Fitting a minibinder to a MalT-like TPR domain

A helical surface that mixes hydrophobic and charged side chains poses a chemical problem: a binder must cover the greasy parts without stranding the charges away from water or a partner. The target here was such a surface, on a MalT-like TPR region domain-containing protein from Actinomycetes. All structures and effects on binding were computed, and none was measured.

Target sequence: MLDEMQREATELFQAGEYTHALAEFSVLREIRARREGPYSLMCLCNLHDVIRCLVHLGKWEACEPLCRDLLAKYMFTHGPTDPDTVDVVGHMATTLSGLGRHTEAAELYGRTADALAAAGQHRKALVMRDAAAAALAGAPTARP

Starting 93-residue binder: SSSSDDDEDDDDEEEELEEVEELLLYFLRALRRFKRRVSSSDDDDDDLIEEIDEAIDRVERGLSALRSGGSSGGSFGGVFREIVSNFSSIFRR

A model of the two together, with the target as the first chain:
Amino acid sequence: MLDEMQREATELFQAGEYTHALAEFSVLREIRARREGPYSLMCLCNLHDVIRCLVHLGKWEACEPLCRDLLAKYMFTHGPTDPDTVDVVGHMATTLSGLGRHTEAAELYGRTADALAAAGQHRKALVMRDAAAAALAGAPTARP
Amino acid sequence: SSSSDDDEDDDDEEEELEEVEELLLYFLRALRRFKRRVSSSDDDDDDLIEEIDEAIDRVERGLSALRSGGSSGGSFGGVFREIVSNFSSIFRR
Repeated sequence: MLDEMQREATELFQAGEYTHALAEFSVLREIRARREGPYSLMCLCNLHDVIRCLVHLGKWEACEPLCRDLLAKYMFTHGPTDPDTVDVVGHMATTLSGLGRHTEAAELYGRTADALAAAGQHRKALVMRDAAAAALAGAPTARP
Repeated sequence: SSSSDDDEDDDDEEEELEEVEELLLYFLRALRRFKRRVSSSDDDDDDLIEEIDEAIDRVERGLSALRSGGSSGGSFGGVFREIVSNFSSIFRR
């Protein structure tokens, strides 16, 4: 039952029907939060799916609080260097940049780079430091 | 916001209202499909079915209000963000 709904929503997403997929993933997220708990893996996966839809739709104001929620939950359940946590950092930074909050995006990338370096993942840390620099370089230059 | 800004935001408001309507229609479709599957599976989940029915009713009311009153509604522009940010809070209101 839920697996069929998940497959259908994924097909909509792959077809580029992001508003439709967003609705389906949001319903799945609520159902799984009620049946399995808001920290269950499948509930977090559906929240991650919702975020992917919002990024494609460019709905930054809606996306930001969801990214913040998922990132906090992934930090607790997976830790700061897990690939899923790092993926959400990327979505959060994209969302922050879309809102014009470039310094916050760079700070997020910087903290992620520090965590990766502390874990010995120096190549990945360098990628995050480059992303932080790119976020600042993308800040509006019209002011001067 | 104030009446001094309405003319400059007409295109953004119209697009947001169209997106809200589209999202509400897809929510309705998803909720009705899910209700059908829960009802046929006999998982003994009457509380879930009741919650789905309440959500459907609220989405239908929201859609009706959007269609009959639409232009008054900076509040309906906010509904899109609320639906996306917290599904249950929109439907429980």

Each variant was made from and compared with the reference, the best design up to that point, and its edits were carried forward only if it became the new reference. Edits always name binder residues.

E19R+Y26W+F87I gave a poorer predicted binder. Binder E19 had formed a salt bridge with target K59, which arginine could not replace, although binder E16 took up that pairing. Tryptophan kept target H20 but lost T19, and isoleucine only grazed the surface where phenylalanine had covered target V27 and E30. Any of these losses could have contributed.

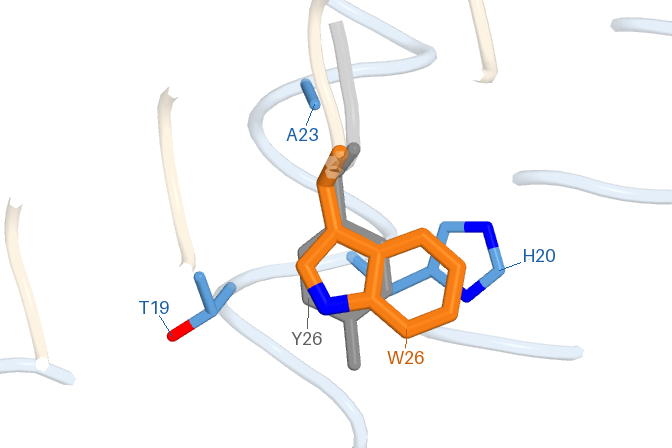
Y26W is shown near target T19, H20 and A23, with the old side chain gray, the new one orange and target residues blue. Dashes in these pictures mark polar contacts in a single prediction; the discussion ignores those that don't recur across predictions.

S40A left predicted binding about the same. Neither serine nor alanine at this spot on the binder's first helix made steady contact with the target.

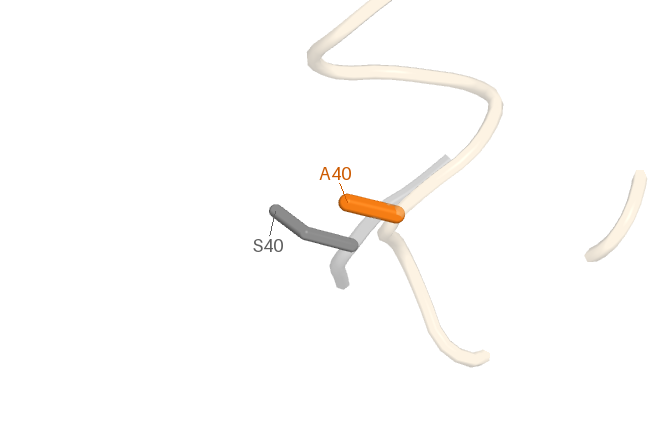
S40A is shown, with no target residue close enough to be drawn.

E19D+L23N+V84L was a far poorer predicted binder, and no reliable bound arrangement emerged. Aspartate shortened the side chain that had reached target K59, asparagine put a polar amide where leucine had lain against target T19 and L22, and position 84 grew beside target L54. These effects could not be separated.

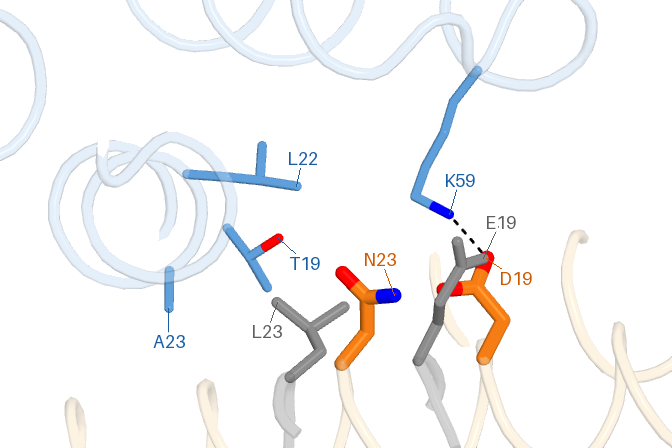
L23N and E19D are shown near target T19, L22, A23 and K59.

R33K+D47E+F76V produced a better predicted binder and became the reference. Lysine preserved arginine's salt bridges with target E8 and E24, while positions 47 and 76 had no steady target contact before or after. The contacts did not explain the gain.

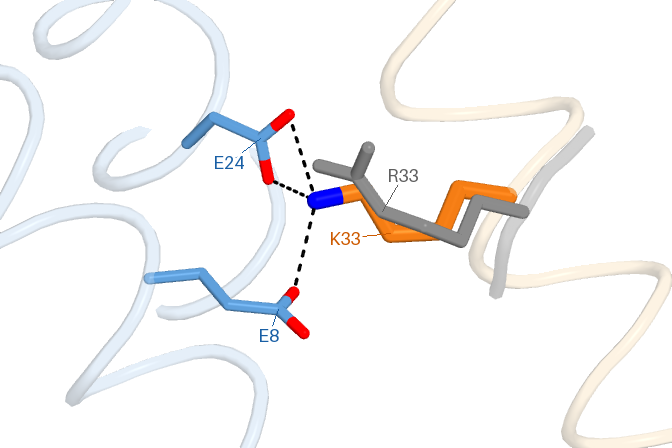
R33K is shown near target E8 and E24.

With F27Y, predicted binding was essentially unchanged. Both rings rested on target A23, with the other contact moving from target S26 to V27, so the added hydroxyl seemed tolerated.

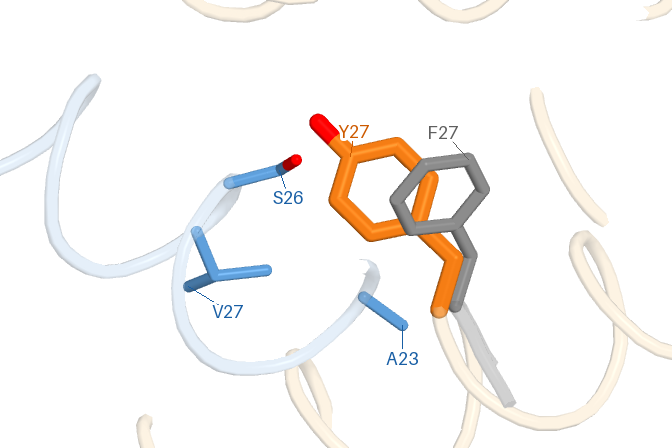
F27Y is shown near target A23, S26 and V27.

F27L+L48F+F87Y was a comparable predicted binder to the reference. The larger residue at 48, on the second helix, reached target I31, R34 and R35. However, position 27 lost target S26, position 87 lost target E30, and binder D45 lost its salt bridge with target R35. Gains and losses may have cancelled.

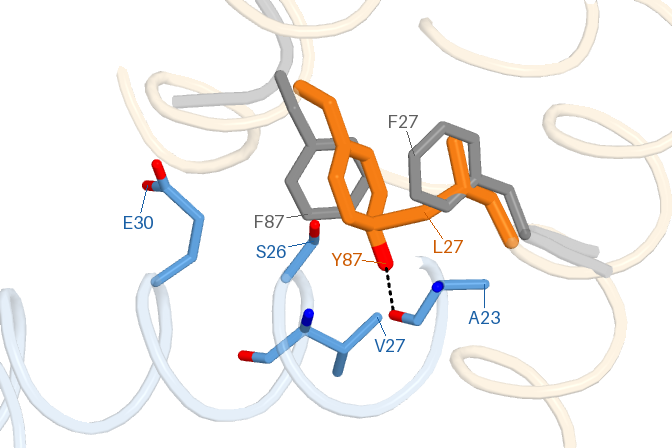
F87Y and F27L are shown near target A23, S26, V27 and E30.

L23M+Y26F+K33M made a far poorer predicted binder, which could not be placed on the target with confidence. The first two edits altered the side chains lying on target T19, L22 and H20. The third removed the positive charge between target E8 and E24, a plausible cost that was never tested alone.

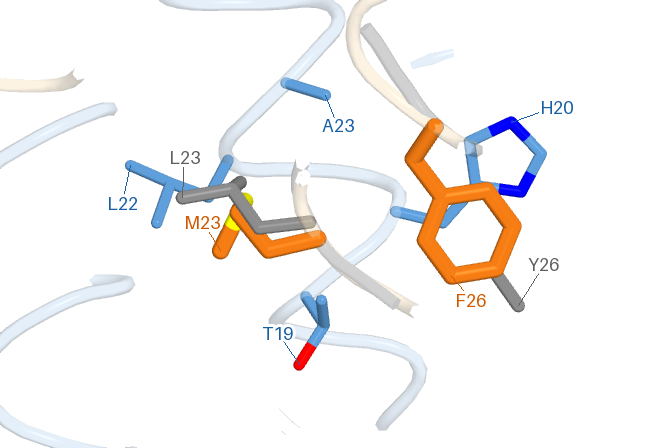
Y26F and L23M are shown near target T19, H20, L22 and A23.

Y26I+A30I+R37A was a much poorer predicted binder, with no dependable bound structure. Branched isoleucines replaced the tyrosine over target T19 and H20 and the small alanine against target E24. Shortening binder R37 removed both its salt bridge with target E8 and its contact with target M1 and M5. Crowding, lost charge or both could have been responsible.

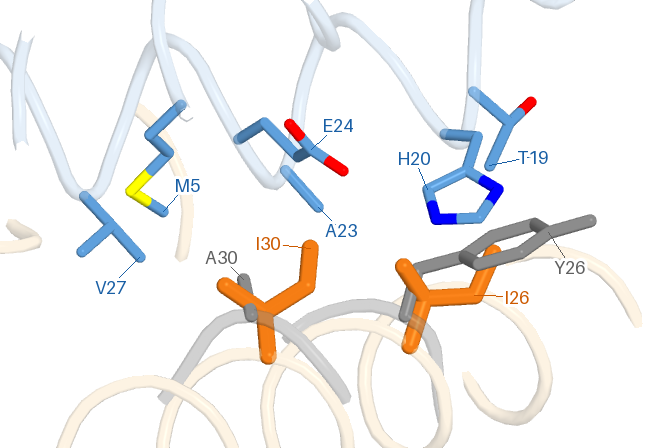
A30I and Y26I are shown near target M5, T19, H20, A23, E24 and V27.

E51Q made no appreciable difference to predicted binding. A salt bridge with target R34 became a hydrogen bond, suggesting that this position did not need a charge.

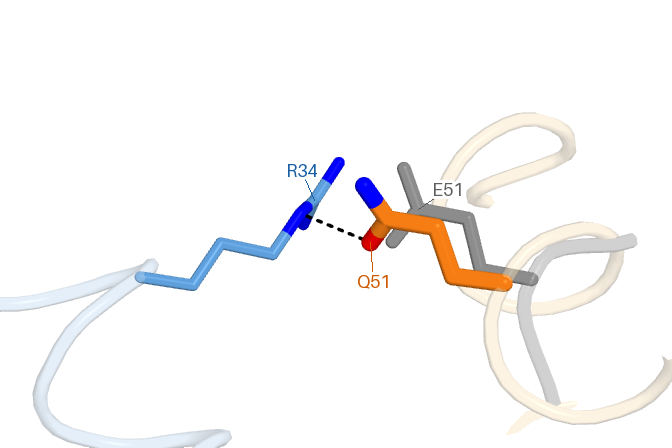
E51Q is shown near target R34.

L31A yielded a poorer predicted binder. Leucine had sat against target V27, which alanine hardly reached. Binder L23 and F34 picked up contacts, but these apparently did not make up for the lost hydrophobic cover.

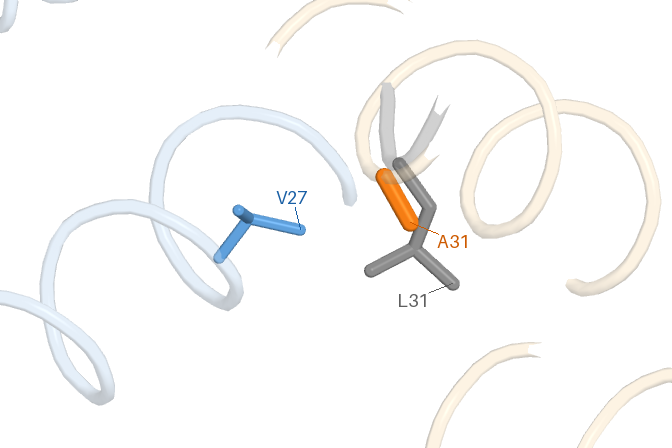
L31A is shown near target V27.

Y26S was a better predicted binder and took over as the reference. Serine still touched target T19 and H20, so those contacts did not require a ring, and the gain came even though binder L23 and R29 lost contacts. A small side chain may have let the helix sit more comfortably.

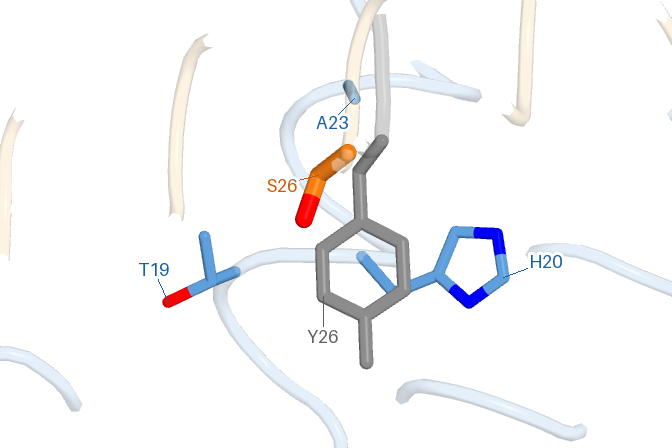
Y26S is shown near target T19, H20 and A23.

A30E+L48V+R81Y was a far poorer predicted binder, and its placement was uncertain. Binder A30 had fitted against target A23 and E24, so glutamate brought bulk and negative charge next to another acid. The variant also shortened the leucine on target I31 and replaced the arginine on target E61 and A62, so no single edit could be blamed.

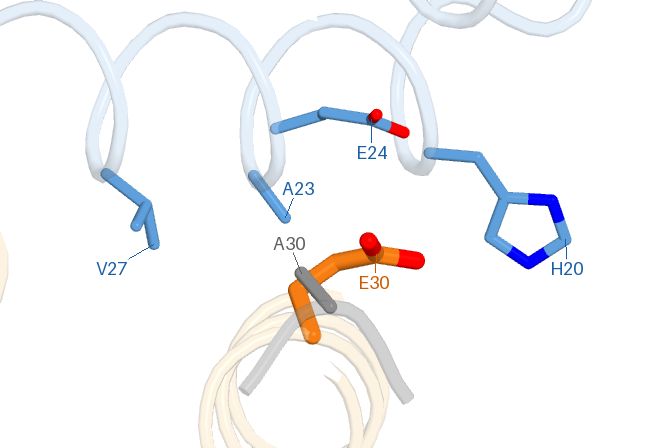
A30E is shown near target H20, A23, E24 and V27.

After V38A, predicted binding stayed level. Valine's contact with target M1 dwindled to a slight touch, implying that it had contributed little.

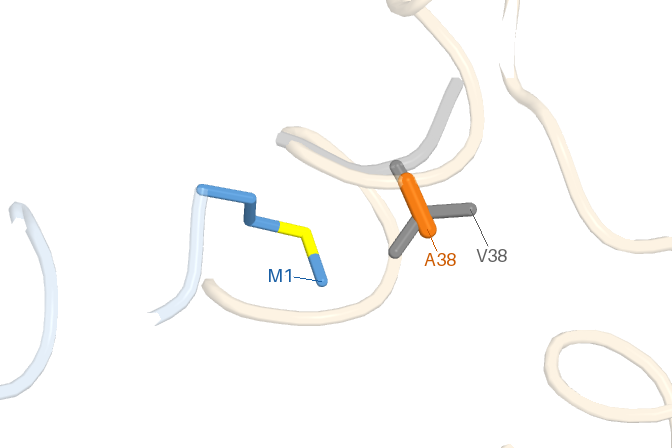
V38A is shown near target M1.

R81P+V84T+F91M, all on the third helix, was neither a better nor a poorer predicted binder. Position 81 lost target E61 and A62, position 84 lost its already faint contacts, and methionine at 91 kept target E30 but not R34. Binder E51 gained contact with target R34. This helix appeared fairly forgiving.

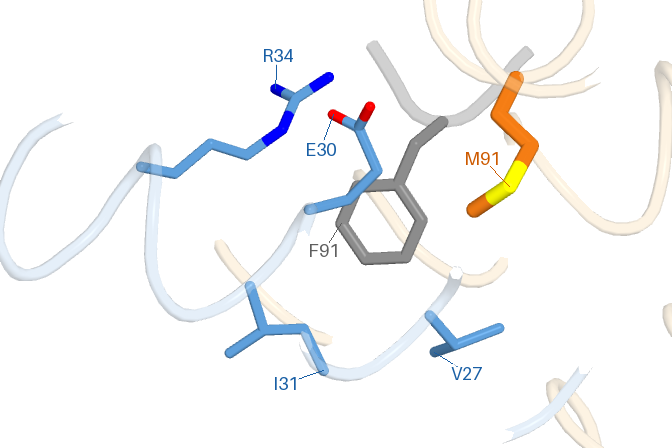
F91M is shown near target V27, E30, I31 and R34.

S26A+F27Y+E51L gave a better predicted binder, which became the reference. Alanine stayed on target T19 and H20, tyrosine kept target A23, and leucine gave up the salt bridge with target R34. Meanwhile, binder E47 came against target R34, and binder F34 against target E24. Alanine favors helices more than serine does, which may have helped, but the gain could not be assigned to one edit.

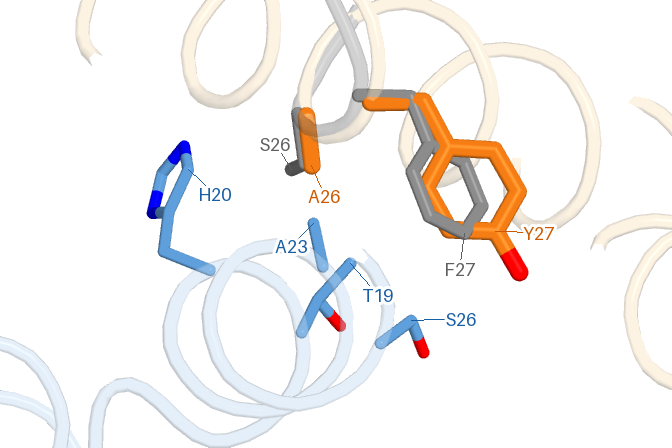
S26A and F27Y are shown near target T19, H20, A23 and S26.

L23F+L31M+F91H was a much poorer predicted binder, and it shifted on the target. Phenylalanine touched target A23 as well as L22, methionine stayed on target V27, and histidine moved from target E30 to P38. Binder A26, A30 and K33 each lost contact along the site. The larger ring at 23 may have displaced the first helix, though the other edits could have contributed.

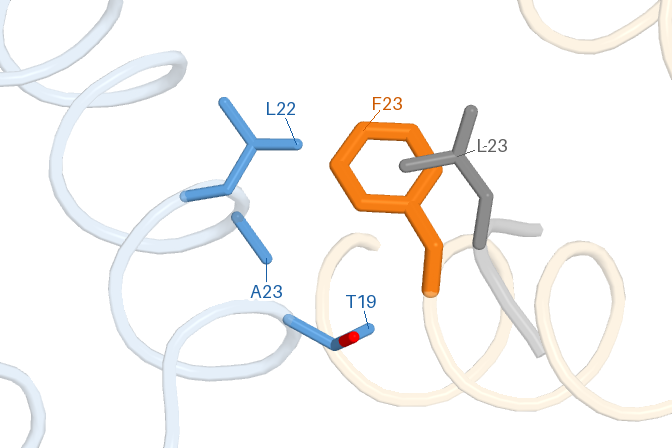
L23F is shown near target T19, L22 and A23.

F34L resulted in a poorer predicted binder. Phenylalanine had spanned target M5, E24, V27 and L28. Leucine kept M5 and V27 and reached I31, but lost E24 and L28, while binder D45 and L48 lost their hold on target R34. The broad ring probably filled this largely hydrophobic patch better.

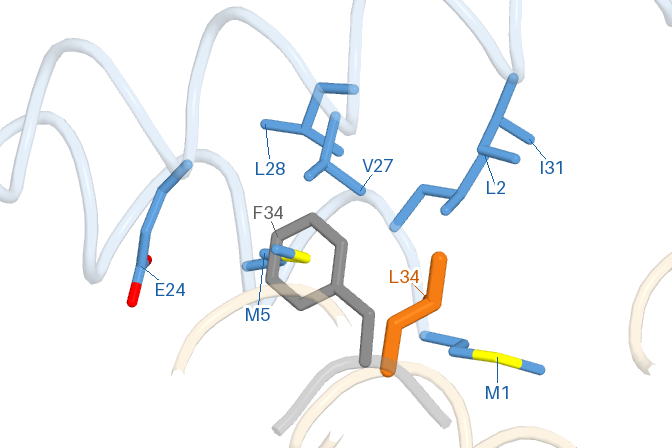
F34L is shown near target M1, L2, M5, E24, V27, L28 and I31.

V84M was an equivalent predicted binder. Methionine exchanged valine's contact with target A62 for target L22 and L54. Binder R92 gained a salt bridge with target E30 as binder F87 lost touch with that residue, with no evident net benefit.

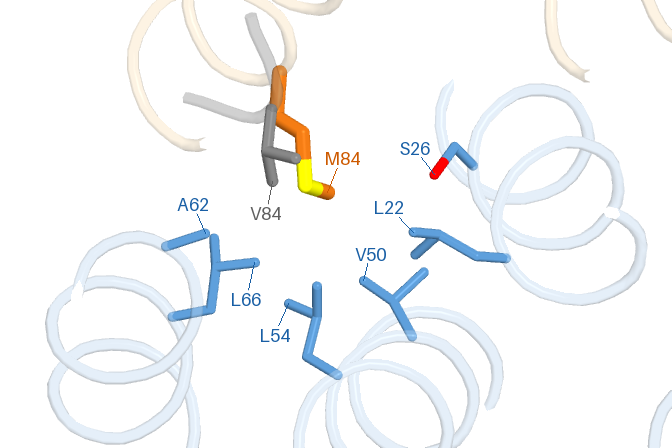
V84M is shown near target L22, S26, V50, L54, A62 and L66.

L23R gave a poorer predicted binder. Leucine had rested on target L22, whereas arginine found no steady partner, and binder F80 and R81 lost target K59 and E61, respectively. A long, charged side chain seemed ill suited to this hydrophobic spot.

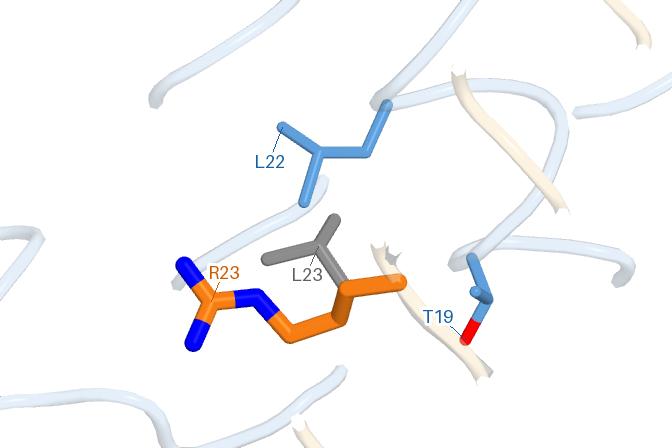
L23R is shown near target T19 and L22.

The best design overall was the reference established by S26A+F27Y+E51L. It carried Y26A, F27Y, R33K, D47E, E51L and F76V relative to the start, and was a far better predicted binder with a confidently modelled interface.

Final sequence: SSSSDDDEDDDDEEEELEEVEELLLAYLRALRKFKRRVSSSDDDDDELIELIDEAIDRVERGLSALRSGGSSGGSVGGVFREIVSNFSSIFRR

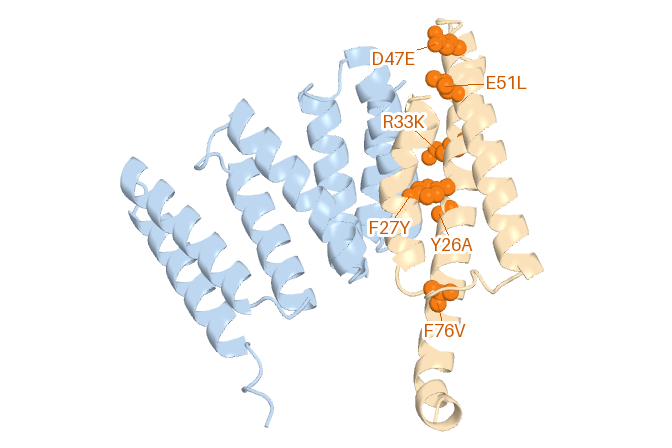
The final complex is shown with the target pale blue, the binder pale orange and side chains that differ from the start as orange spheres.

The predictions favored an interface carried mainly by the binder's first helix. Single edits supported leucine at 23 against target L22, leucine at 31 against target V27, and phenylalanine at 34 across target M5, V27 and L28. They also favored a small residue at 26, facing target T19 and H20.

With less certainty, because the edits came in groups, the predictions favored alanine at 30, positive side chains at 33 and 37 for target E8 and E24, and glutamate at 19 for target K59. In the final model, binder D45 and E47 paired with the target's R34 and R35 patch, and binder F87 covered target V27 and E30. Binder positions 27, 38, 40, 51 and 84 tolerated some change. The predictions argued against charge at 23, bulk at 26 and smaller side chains at 31 or 34, and more tentatively against enlarging position 30 or neutralizing 33 or 37.